# Fitting a helix to a DUF452 family protein

The site on this bacterial DUF452 family protein poses a problem of mixed chemistry. Isoleucine, leucine and phenylalanine side chains, which favor being covered, lie among lysines and arginines, which need water or polar partners. A binder must accommodate both within a few helical turns.

The target sequence: MSKNKVVVLFNGWGMDRNVVDHLTDNEWDLIEFSSYHNEKDLEKLVKNIEKYEEKVLISFSLGVYMAPIILKEYSNLFSMKIAINGTLIPYDDKLGIPKIIFDKTLEGWSTATKNLFNKRILRSDILLGRFLKNQPARSINDQKSELKFIKNSFLSYGEVKNIYDIAIISDDDRIFPKINQIGFWNDKARYKLLDSPHFPFYIFESFSELMEFIKN

The starting design, a 90-residue minibinder: MEKTIIKAPFIDRDGEVKEIEFEAPVKSPEFALIFYMLWQDANQDPREDIENEEDAFKLLKKLAKDVKENPEKFDVPEELAKKIVEEVLK

Here is the predicted structure of the unmutated complex.
């Protein structure tokens, strides 16, 4: 039976649906976007979401930057647009991911550095264990190509227009530092703090729970 | 093997991005990445008041000492922890 609400999720770099599938519930369908270096069919997206009474955009991490670029005017289809743990200047020492961290992650991306990165975004052995049981099904080379593509997108487009209604900022974000996110969002959107590491989606059992947090 | 200059960024009292430098035989992407991650965490600790290069070098030495004494606190593999301590506290 088709639901009347949908979340369109623009995921973080290197992710796929595996890491957010647990959030689907009886209220919300999920359309997940990832692999930003691959072509996207926006006309198909628009037709697929037309039937829903409520359409919410959630963008996570580097997806926060990519969503406005990909969606363009179609961002207006969403009744609520939420940024989680990302900014619109993603390659920046004060307002994004610090440049040296971004560059060293890209330059040295491998199985070993991926393990270090996963520890950093989850911050606990329990959450890391859960992540690894259903981790993204993506190769190292594919992930590296995506990160390079995102960096090149920023070098080409620069800061993009804000489409977001609210920003969710994790207290323990070690990828987009909390102070950088506050510095960016403070004069651009209402923001809420979340007691979470960079990857926040294990805090919630469902999109309904996540939406309840956002609205309260 | 060629040595690499590590350029560790900080924000001074005027809000300007500056760097301190030290030379290390950085042979692995893992070493470089974990160092910059730890440096980022230490630099953003609100208990640390960094205004200039002297403060940044003191923070660097404090970081290396903390990693040496409490490697589990930093989620650093033991082999990398040894390398950080050796290179920084030389």
């Amino acid at each position: 039976m088709s639901k009347n609400k949908v979340v369109v999720l623009f995921n973080g770099w290197g992710m796929d649906r595996n890491v957010v599938d647990h959030l689907t519930d009886n209220e919300w369908d999920l359309i997940e976007f990832s692999s930003y270096h691959n072509e996207k069919d926006l006309e198909k997206l628009v037709k697929n979401i037309e039937k829903y009474e409520e359409k919410v955009l959630i963008s996570f991490s580097l997806g926060v930057y990519m969503a406005p670029i990909i969606l363009k005017e179609y961002s207006n289809l969403f009744s609520m647009k939420i940024a989680i743990n990302g900014t619109l200047i993603p390659y920046d020492d004060k307002l994004g991911i610090p440049k040296i961290i971004f560059d060293k992650t890209l330059e040295g991306w491998s199985t070993a550095t991926k393990n270090l990165f996963n520890k950093r975004i989850l911050r606990s052995d329990i959450l890391l264990g859960r992540f690894l049981k259903n981790q993204p099904a993506r190769s190292i080379n594919d992930q590296k190509s995506e990160l390079k593509f995102i960096k090149n997108s920023f070098l080409s487009y620069g800061e993009v227009k804000n489409i977001y209604d609210i920003a969710i900022i994790s207290d323990d974000d070690r990828i987009f530092p909390k102070i950088n996110q506050i510095g960016f969002w403070n004069d651009k959107a209402r923001y809420k703090l979340l007691d979470s590491p960079h990857f926040p989606f294990y805090i919630f059992e469902s999109f309904s729970e996540l939406m309840e947090f956002i609205k309260n | 093997m060629e040595k690499t200059i590590i350029k560790a960024p900080f924000i001074d009292r005027d809000g300007e991005v500056k760097e301190i430098e030290f030379e290390a035989p950085v042979k692995s992407p893992e070493f470089a990445l974990i160092f910059y991650m730890l440096w980022q965490d230490a630099n953003q600790d609100p208990r640390e008041d960094i205004e200039n290069e002297e403060d940044a070098f003191k923070l660097l030495k404090k970081l290396a000492k903390d990693v040496k004494e409490n490697p589990e606190k930093f989620d650093v593999p033991e082999e990398l922890a040894k390398k950080i301590v050796e290179e920084v506290l030389k």

All structures and binding effects described here come from prediction rather than measurement. The binder engages mainly through its first helix, which rests against a helical stretch of the target from Ile100 to Arg120 and reaches a loop carrying Arg174. Each mutant is built on, and compared with, the best design so far, called the incumbent. Changes always refer to binder residues.

## Along the binder's first helix

A32E+L33A alters neighboring helix positions. Ala32 only grazes the target's Lys104, while Leu33 rests against Lys104, Thr105 and Thr113. The predicted call is enhanced binding, and this mutant becomes the incumbent. Glu32 lies along Lys104 and forms a salt bridge with it, Ala33 sits against the target's Gly108 and Thr113, and the binder's Glu30 gains a hydrogen bond to Ser110. Charge pairing is a plausible source of the gain, although this comparison cannot separate the changes.

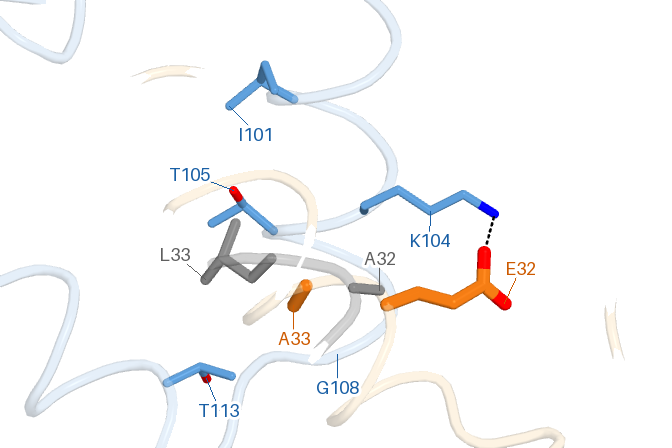
A32E+L33A near the target's Ile101, Lys104, Thr105, Gly108 and Thr113, with old side chains in gray, new ones in orange and target residues in blue. These views use one predicted model apiece and draw its polar contacts as dashes; the text goes by what most predictions agree on, which may be fewer bonds.

E30Y+D41V replaces acids toward opposite ends of the helix. Glu30 hydrogen-bonds to the target's Ser110, and Asp41 forms salt bridges with Arg120 and Arg174. Modelled with the target, the mutant appears to be a far weaker binder. No reliable pose emerges, so its contacts are unknown. Valine cannot compensate the arginines' charge, a likely cost, but Tyr30 may contribute too.

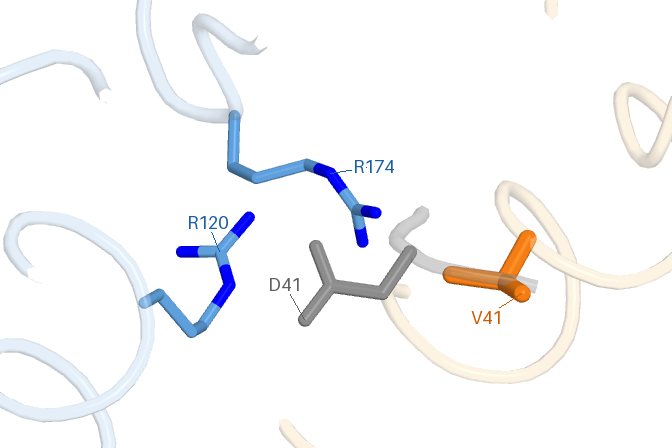
D41V, laid onto the earlier design's pose, with the target's Arg120 and Arg174.

Y36K+Q40M changes positions a turn apart. Tyr36 covers the target's Ile100, Ile101 and Lys104, and Gln40 touches Ile101. In terms of predicted binding, this is a long step backward, and the complex cannot be modelled with confidence. Lysine would bring positive charge near Lys104, and methionine lacks glutamine's hydrogen-bonding amide. Either could be responsible.

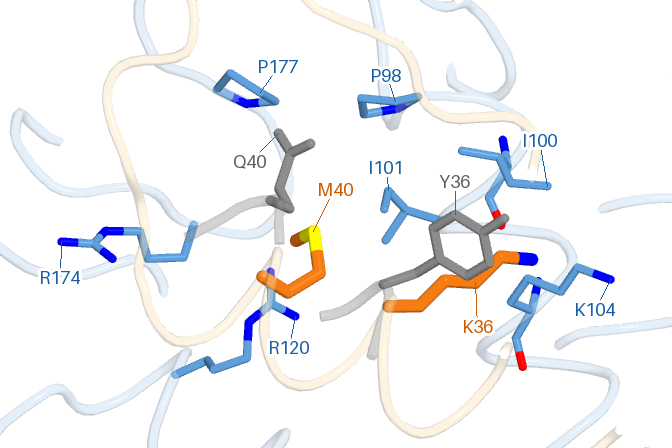
Y36K+Q40M, laid onto the earlier design's pose, among target residues including Ile100, Ile101, Lys104 and Arg120.

Q40Y puts an aromatic ring where Gln40 meets the target's Ile101. What it produces is essentially unaltered predicted binding, so the incumbent stays. Tyr40 keeps the Ile101 contact and also reaches Pro98. The ring evidently fits, but the extra contact brings no net benefit.

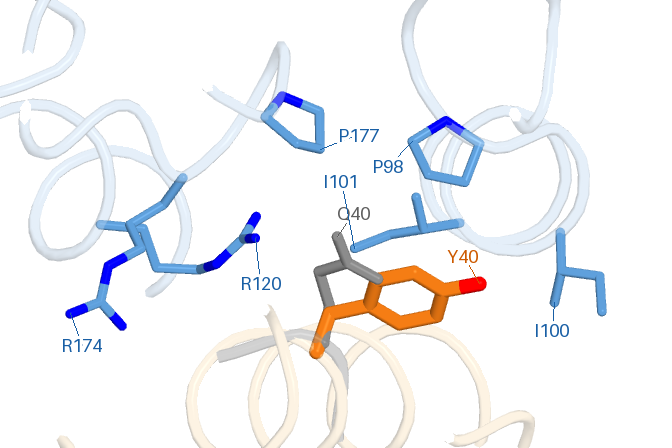
Q40Y with the target's Pro98, Ile100, Ile101, Arg120, Arg174 and Pro177.

## The target's Lys104 and its surroundings

E32K reverses the charge of Glu32, the salt-bridge partner of the target's Lys104. The prediction is reduced binding. Lys32 still lies against Lys104, but now places like charges close together. New contacts from the binder's Gln40 and Asp41 to Arg174 do not make up the difference. Since the packing survives, charge is probably what matters at position 32.

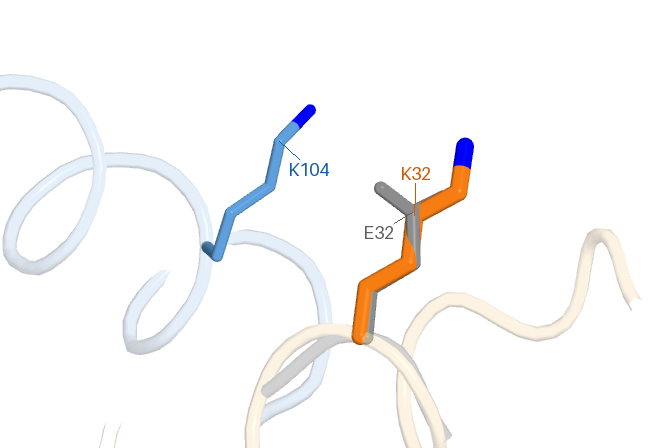
E32K beside the target's Lys104.

Y36Q removes the ring that covers the target's Ile100, Ile101 and Lys104. The modelled mutant is seemingly a stronger binder and becomes the incumbent. Gln36 touches the same residues, while the binder's Ala33 trades Thr113 for Lys104 and Leu38 leaves Leu116. The contacts do not clearly explain the gain. A slimmer, flexible polar side chain may suit this border between nonpolar and charged surface.

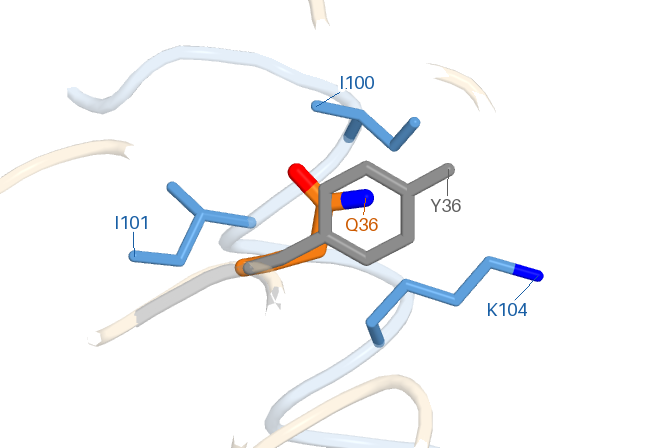
Y36Q with the target's Ile100, Ile101 and Lys104.

Q40V shortens Gln40, which in this incumbent both touches the target's Ile101 and hydrogen-bonds to Arg120. For predicted binding, it is a large setback. Val40 makes neither interaction, touching Pro177 instead, and the binder's Ile34 loses Leu116. Valine probably lacks the reach that glutamine and tyrosine share, and its branching close to the backbone is also unfavorable in a helix.

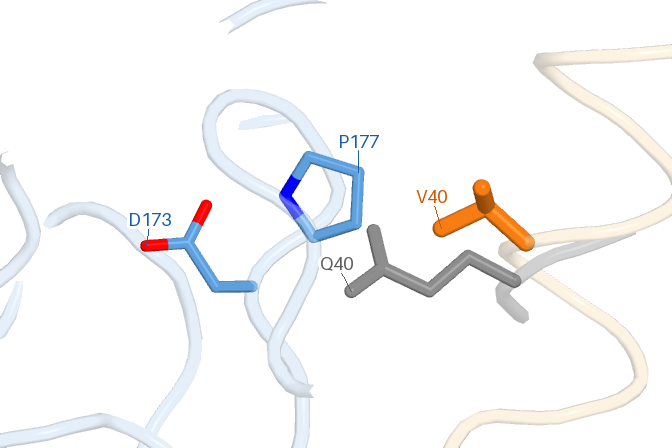
Q40V with the target's Asp173 and Pro177, the old binder laid onto the new pose.

A33L restores the original leucine where Ala33 sits against the target's Lys104 and Gly108. It yields about the same predicted binding, and alanine is retained. Leu33 touches Lys104 and Thr113, while the binder's Glu30 exchanges its Ser110 hydrogen bond for packing on Ala112 and Leu116. Position 33 seems to accept either size. This points toward Glu32 as the useful part of A32E+L33A, though the background now differs.

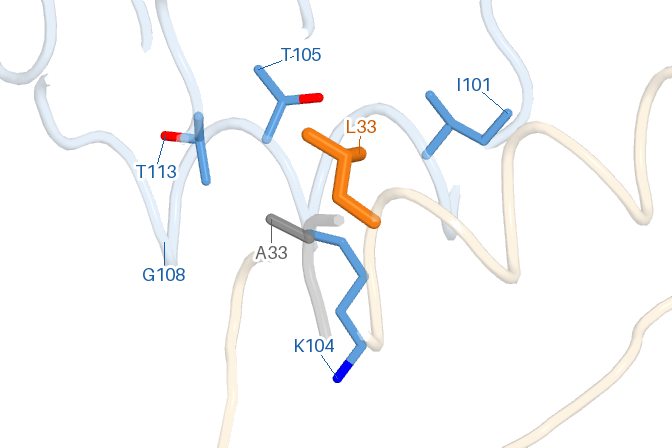
A33L with the target's Ile101, Lys104, Thr105, Gly108 and Thr113.

## The interface's edges and the patch around Phe117

D14N neutralizes Asp14, a binder loop residue with no lasting target contact. The predicted call is no real effect on binding, and the incumbent stands. Asn14 also stays clear of the target, so this charge probably lies too far away to matter.

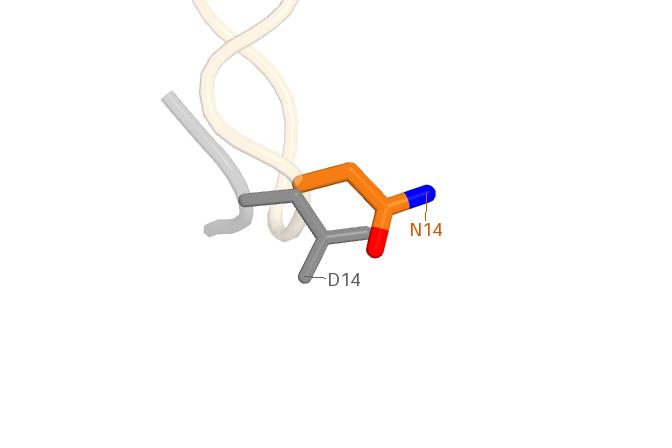
D14N, with no target residue close enough to be drawn.

P29R+M37E changes the beginning and middle of the helix. Pro29 touches the target's Glu107, and Met37 nestles among Thr105, Leu116, Phe117 and Arg120. In the modelled complex, the mutant looks like a weaker binder. Arg29 finds no steady partner. Glu37 forms a salt bridge with Arg120 and touches Thr113, Leu116 and Phe117, but the pose shifts. The binder's Glu32 and Ala33 lose their packing on Lys104 as its strands pick up other contacts. Pulling a carboxylate out of water into a nonpolar patch may cost more than the salt bridge returns, though replacing proline could also matter.

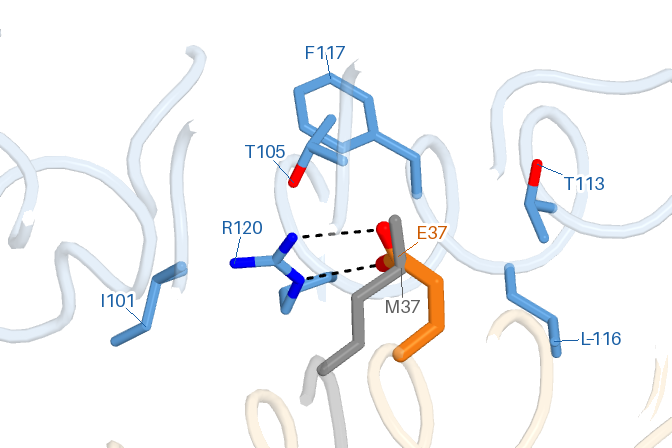
M37E among the target's Ile101, Thr105, Thr113, Leu116, Phe117 and Arg120.

M37W+Q44Y introduces aromatics at Met37, in that same patch, and at Gln44, which touches the target's Arg174. Predicted binding falls far below the incumbent's, with no dependable pose. Rigid tryptophan may not fit where methionine can bend, but Tyr44 cannot be ruled out as the cause.

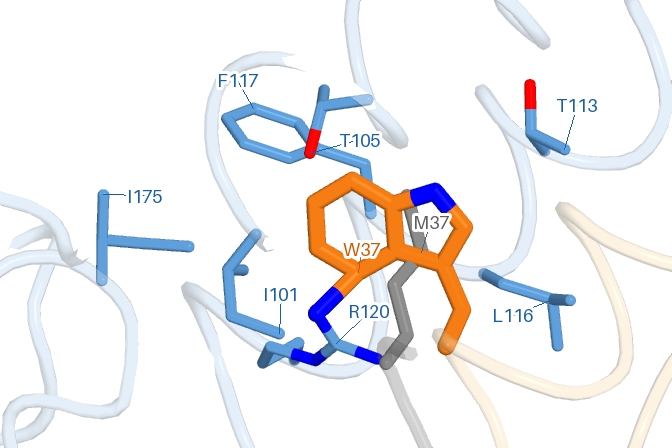
M37W with target residues including Thr105, Leu116, Phe117 and Arg120.

E32W+D41L replaces the acids that pair with the target's Lys104 and with its Arg120 and Arg174. What this produces is much weaker predicted binding, and no credible arrangement of the complex. Hydrophobic side chains might pack against the stems of these basic residues, but cannot balance their charges. That probably explains the loss, although each change's share is unknown.

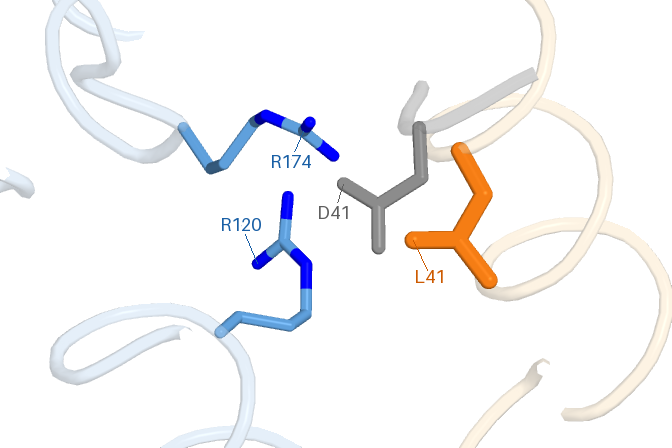
D41L, laid onto the earlier design's pose, with the target's Arg120 and Arg174.

E16W+E30F changes Glu16, a strand residue without a steady target contact, and Glu30, which hydrogen-bonds to the target's Ser110. The prediction is sharply reduced binding, again without a trustworthy pose. Phenylalanine cannot make that hydrogen bond, but A33L loses it at no apparent cost. Aromatic bulk or the removal of negative charge, at either position, may be more important.

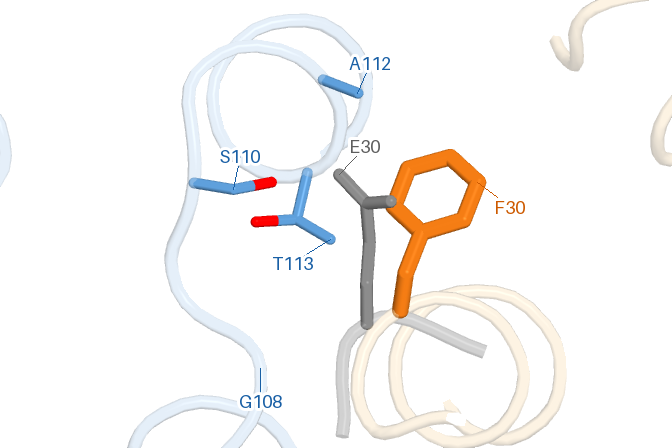
E30F near the target's Gly108, Ser110, Ala112 and Thr113.

## The binder's scaffold and the face toward Arg120 and Arg174

D49E+F57W changes Asp49 in a loop and Phe57 in the second helix, neither of which keeps contact with the target. This mutant is modelled as a stronger binder and becomes the incumbent. The new side chains also stay off the target. Elsewhere, the binder's Asp41 gains a hydrogen bond involving the backbone with Arg174, while its Gly15, Val17 and Asp75 lose peripheral contacts. An indirect effect on the fold or the seating of the helix is possible, but the contacts do not establish a cause or single out either change.

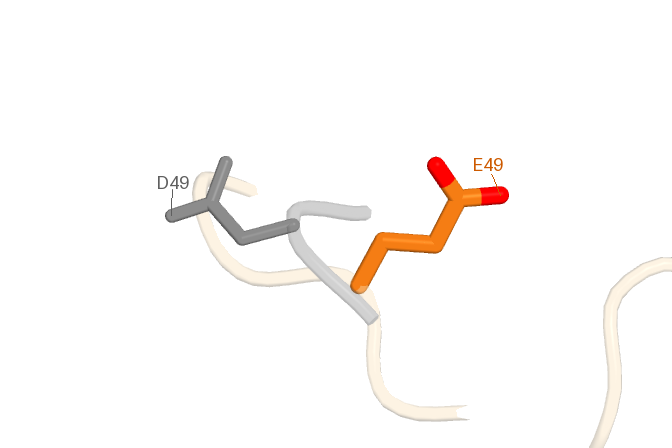
D49E, with the old binder laid onto the new pose and no target residue near enough to draw.

Q40Y returns on this new background, where Gln40 touches the target's Ile101 and hydrogen-bonds to Arg120. In terms of predicted binding, it is a step backward. Tyr40 packs against Ile101, Arg174 and Pro177 but lacks the Arg120 bond. The binder's Asp41 also loses its backbone hydrogen bond with Arg174, and Gln44 loses its hold on Asp173 and Pro177. The earlier Q40Y mutant had no Gln40 bond to Arg120 to give up, so the same ring may cost more once this polar network is in place.

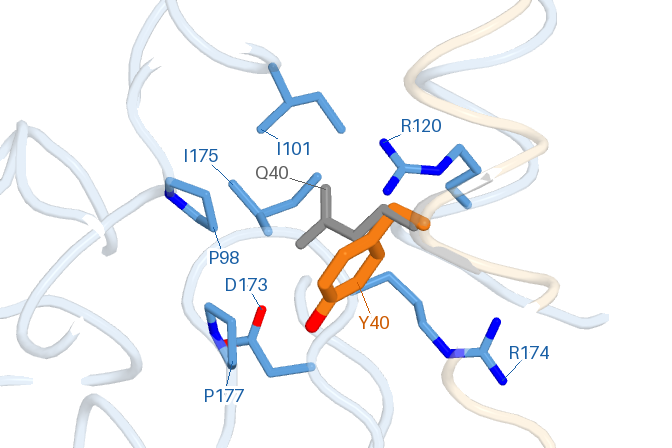
Q40Y with target residues including Ile101, Arg120, Arg174 and Pro177.

D41E adds a methylene group to Asp41, which packs against the target's Arg120, forms salt bridges with Arg120 and Arg174, and shares a backbone hydrogen bond with Arg174. The result is far weaker predicted binding. Glu41 keeps the salt bridges and even reaches Arg123, but the Arg120 packing and the backbone bond disappear. So do hydrogen bonds from the binder's Gln44 to Asp173 and Lys73 to Lys119. With charge conserved, the likely explanation is geometry: the shorter acid lets the surrounding groups meet.

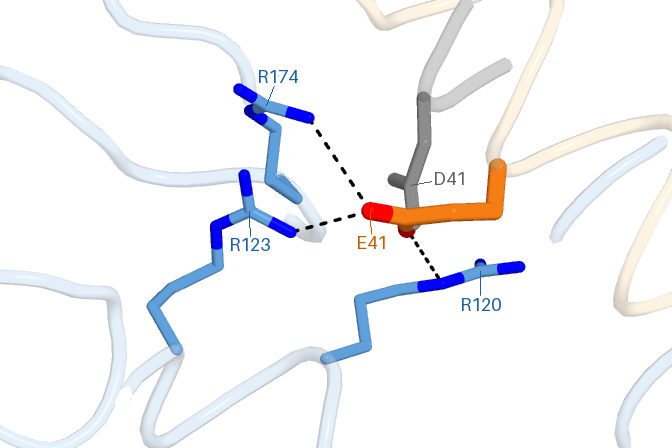
D41E with the target's Arg120, Arg123 and Arg174.

Q36Y puts the original tyrosine back where Gln36 touches the target's Ile100, Ile101 and Lys104. The predicted call is reduced binding. Tyr36 touches the same residues and the binder's Asp41 gains packing on Arg174, but Met37 loses Phe117. The ring may subtly alter how the helix sits. Glutamine is thus preferred in both backgrounds tested.

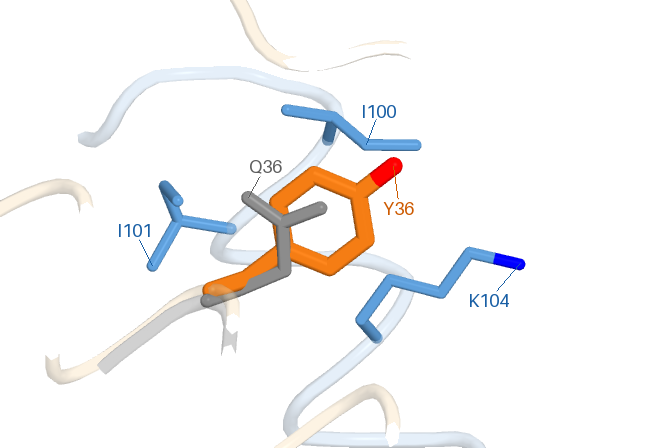
Q36Y with the target's Ile100, Ile101 and Lys104.

## The whole interface

The best design carries A32E+L33A+Y36Q+D49E+F57W. It is predicted to bind far better than the starting design, with a confidently modelled interface.

Its sequence: MEKTIIKAPFIDRDGEVKEIEFEAPVKSPEFEAIFQMLWQDANQDPREEIENEEDAWKLLKKLAKDVKENPEKFDVPEELAKKIVEEVLK

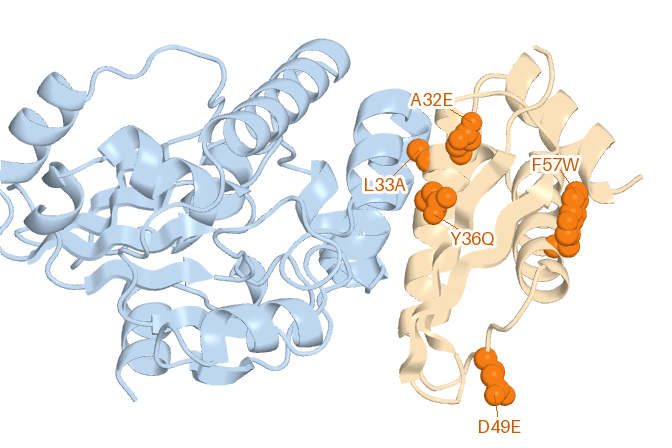
The final complex, with the target in pale blue, the binder in pale orange and side chains that differ from the start as orange spheres.

The predictions favor a helix with a nonpolar middle and precisely placed polar groups on either side. Position 32 suits an acid facing the target's Lys104, and position 41 suits aspartate specifically, paired with Arg120 and Arg174. Between them, the binder's Ile34, Met37 and Leu38 cover Leu116, with the flexible methionine also reaching Phe117. Glutamine is favored at 36, over the target's isoleucines, and at 40, where it spans Ile101 and Arg120. Glu30 and Gln44 add hydrogen bonds at the ends, while position 33 accepts alanine or leucine. The Glu49 and Trp57 pair is favored for reasons that remain unclear.

The predictions argue against positive charge at 32, tyrosine at 36, valine or tyrosine at 40, and a longer acid at 41. Less certainly, since the changes come in pairs, they discourage hydrophobic replacements for the interface acids and a charged or bulky residue at 37. On this surface, an added contact appears worth little if it disturbs those around it.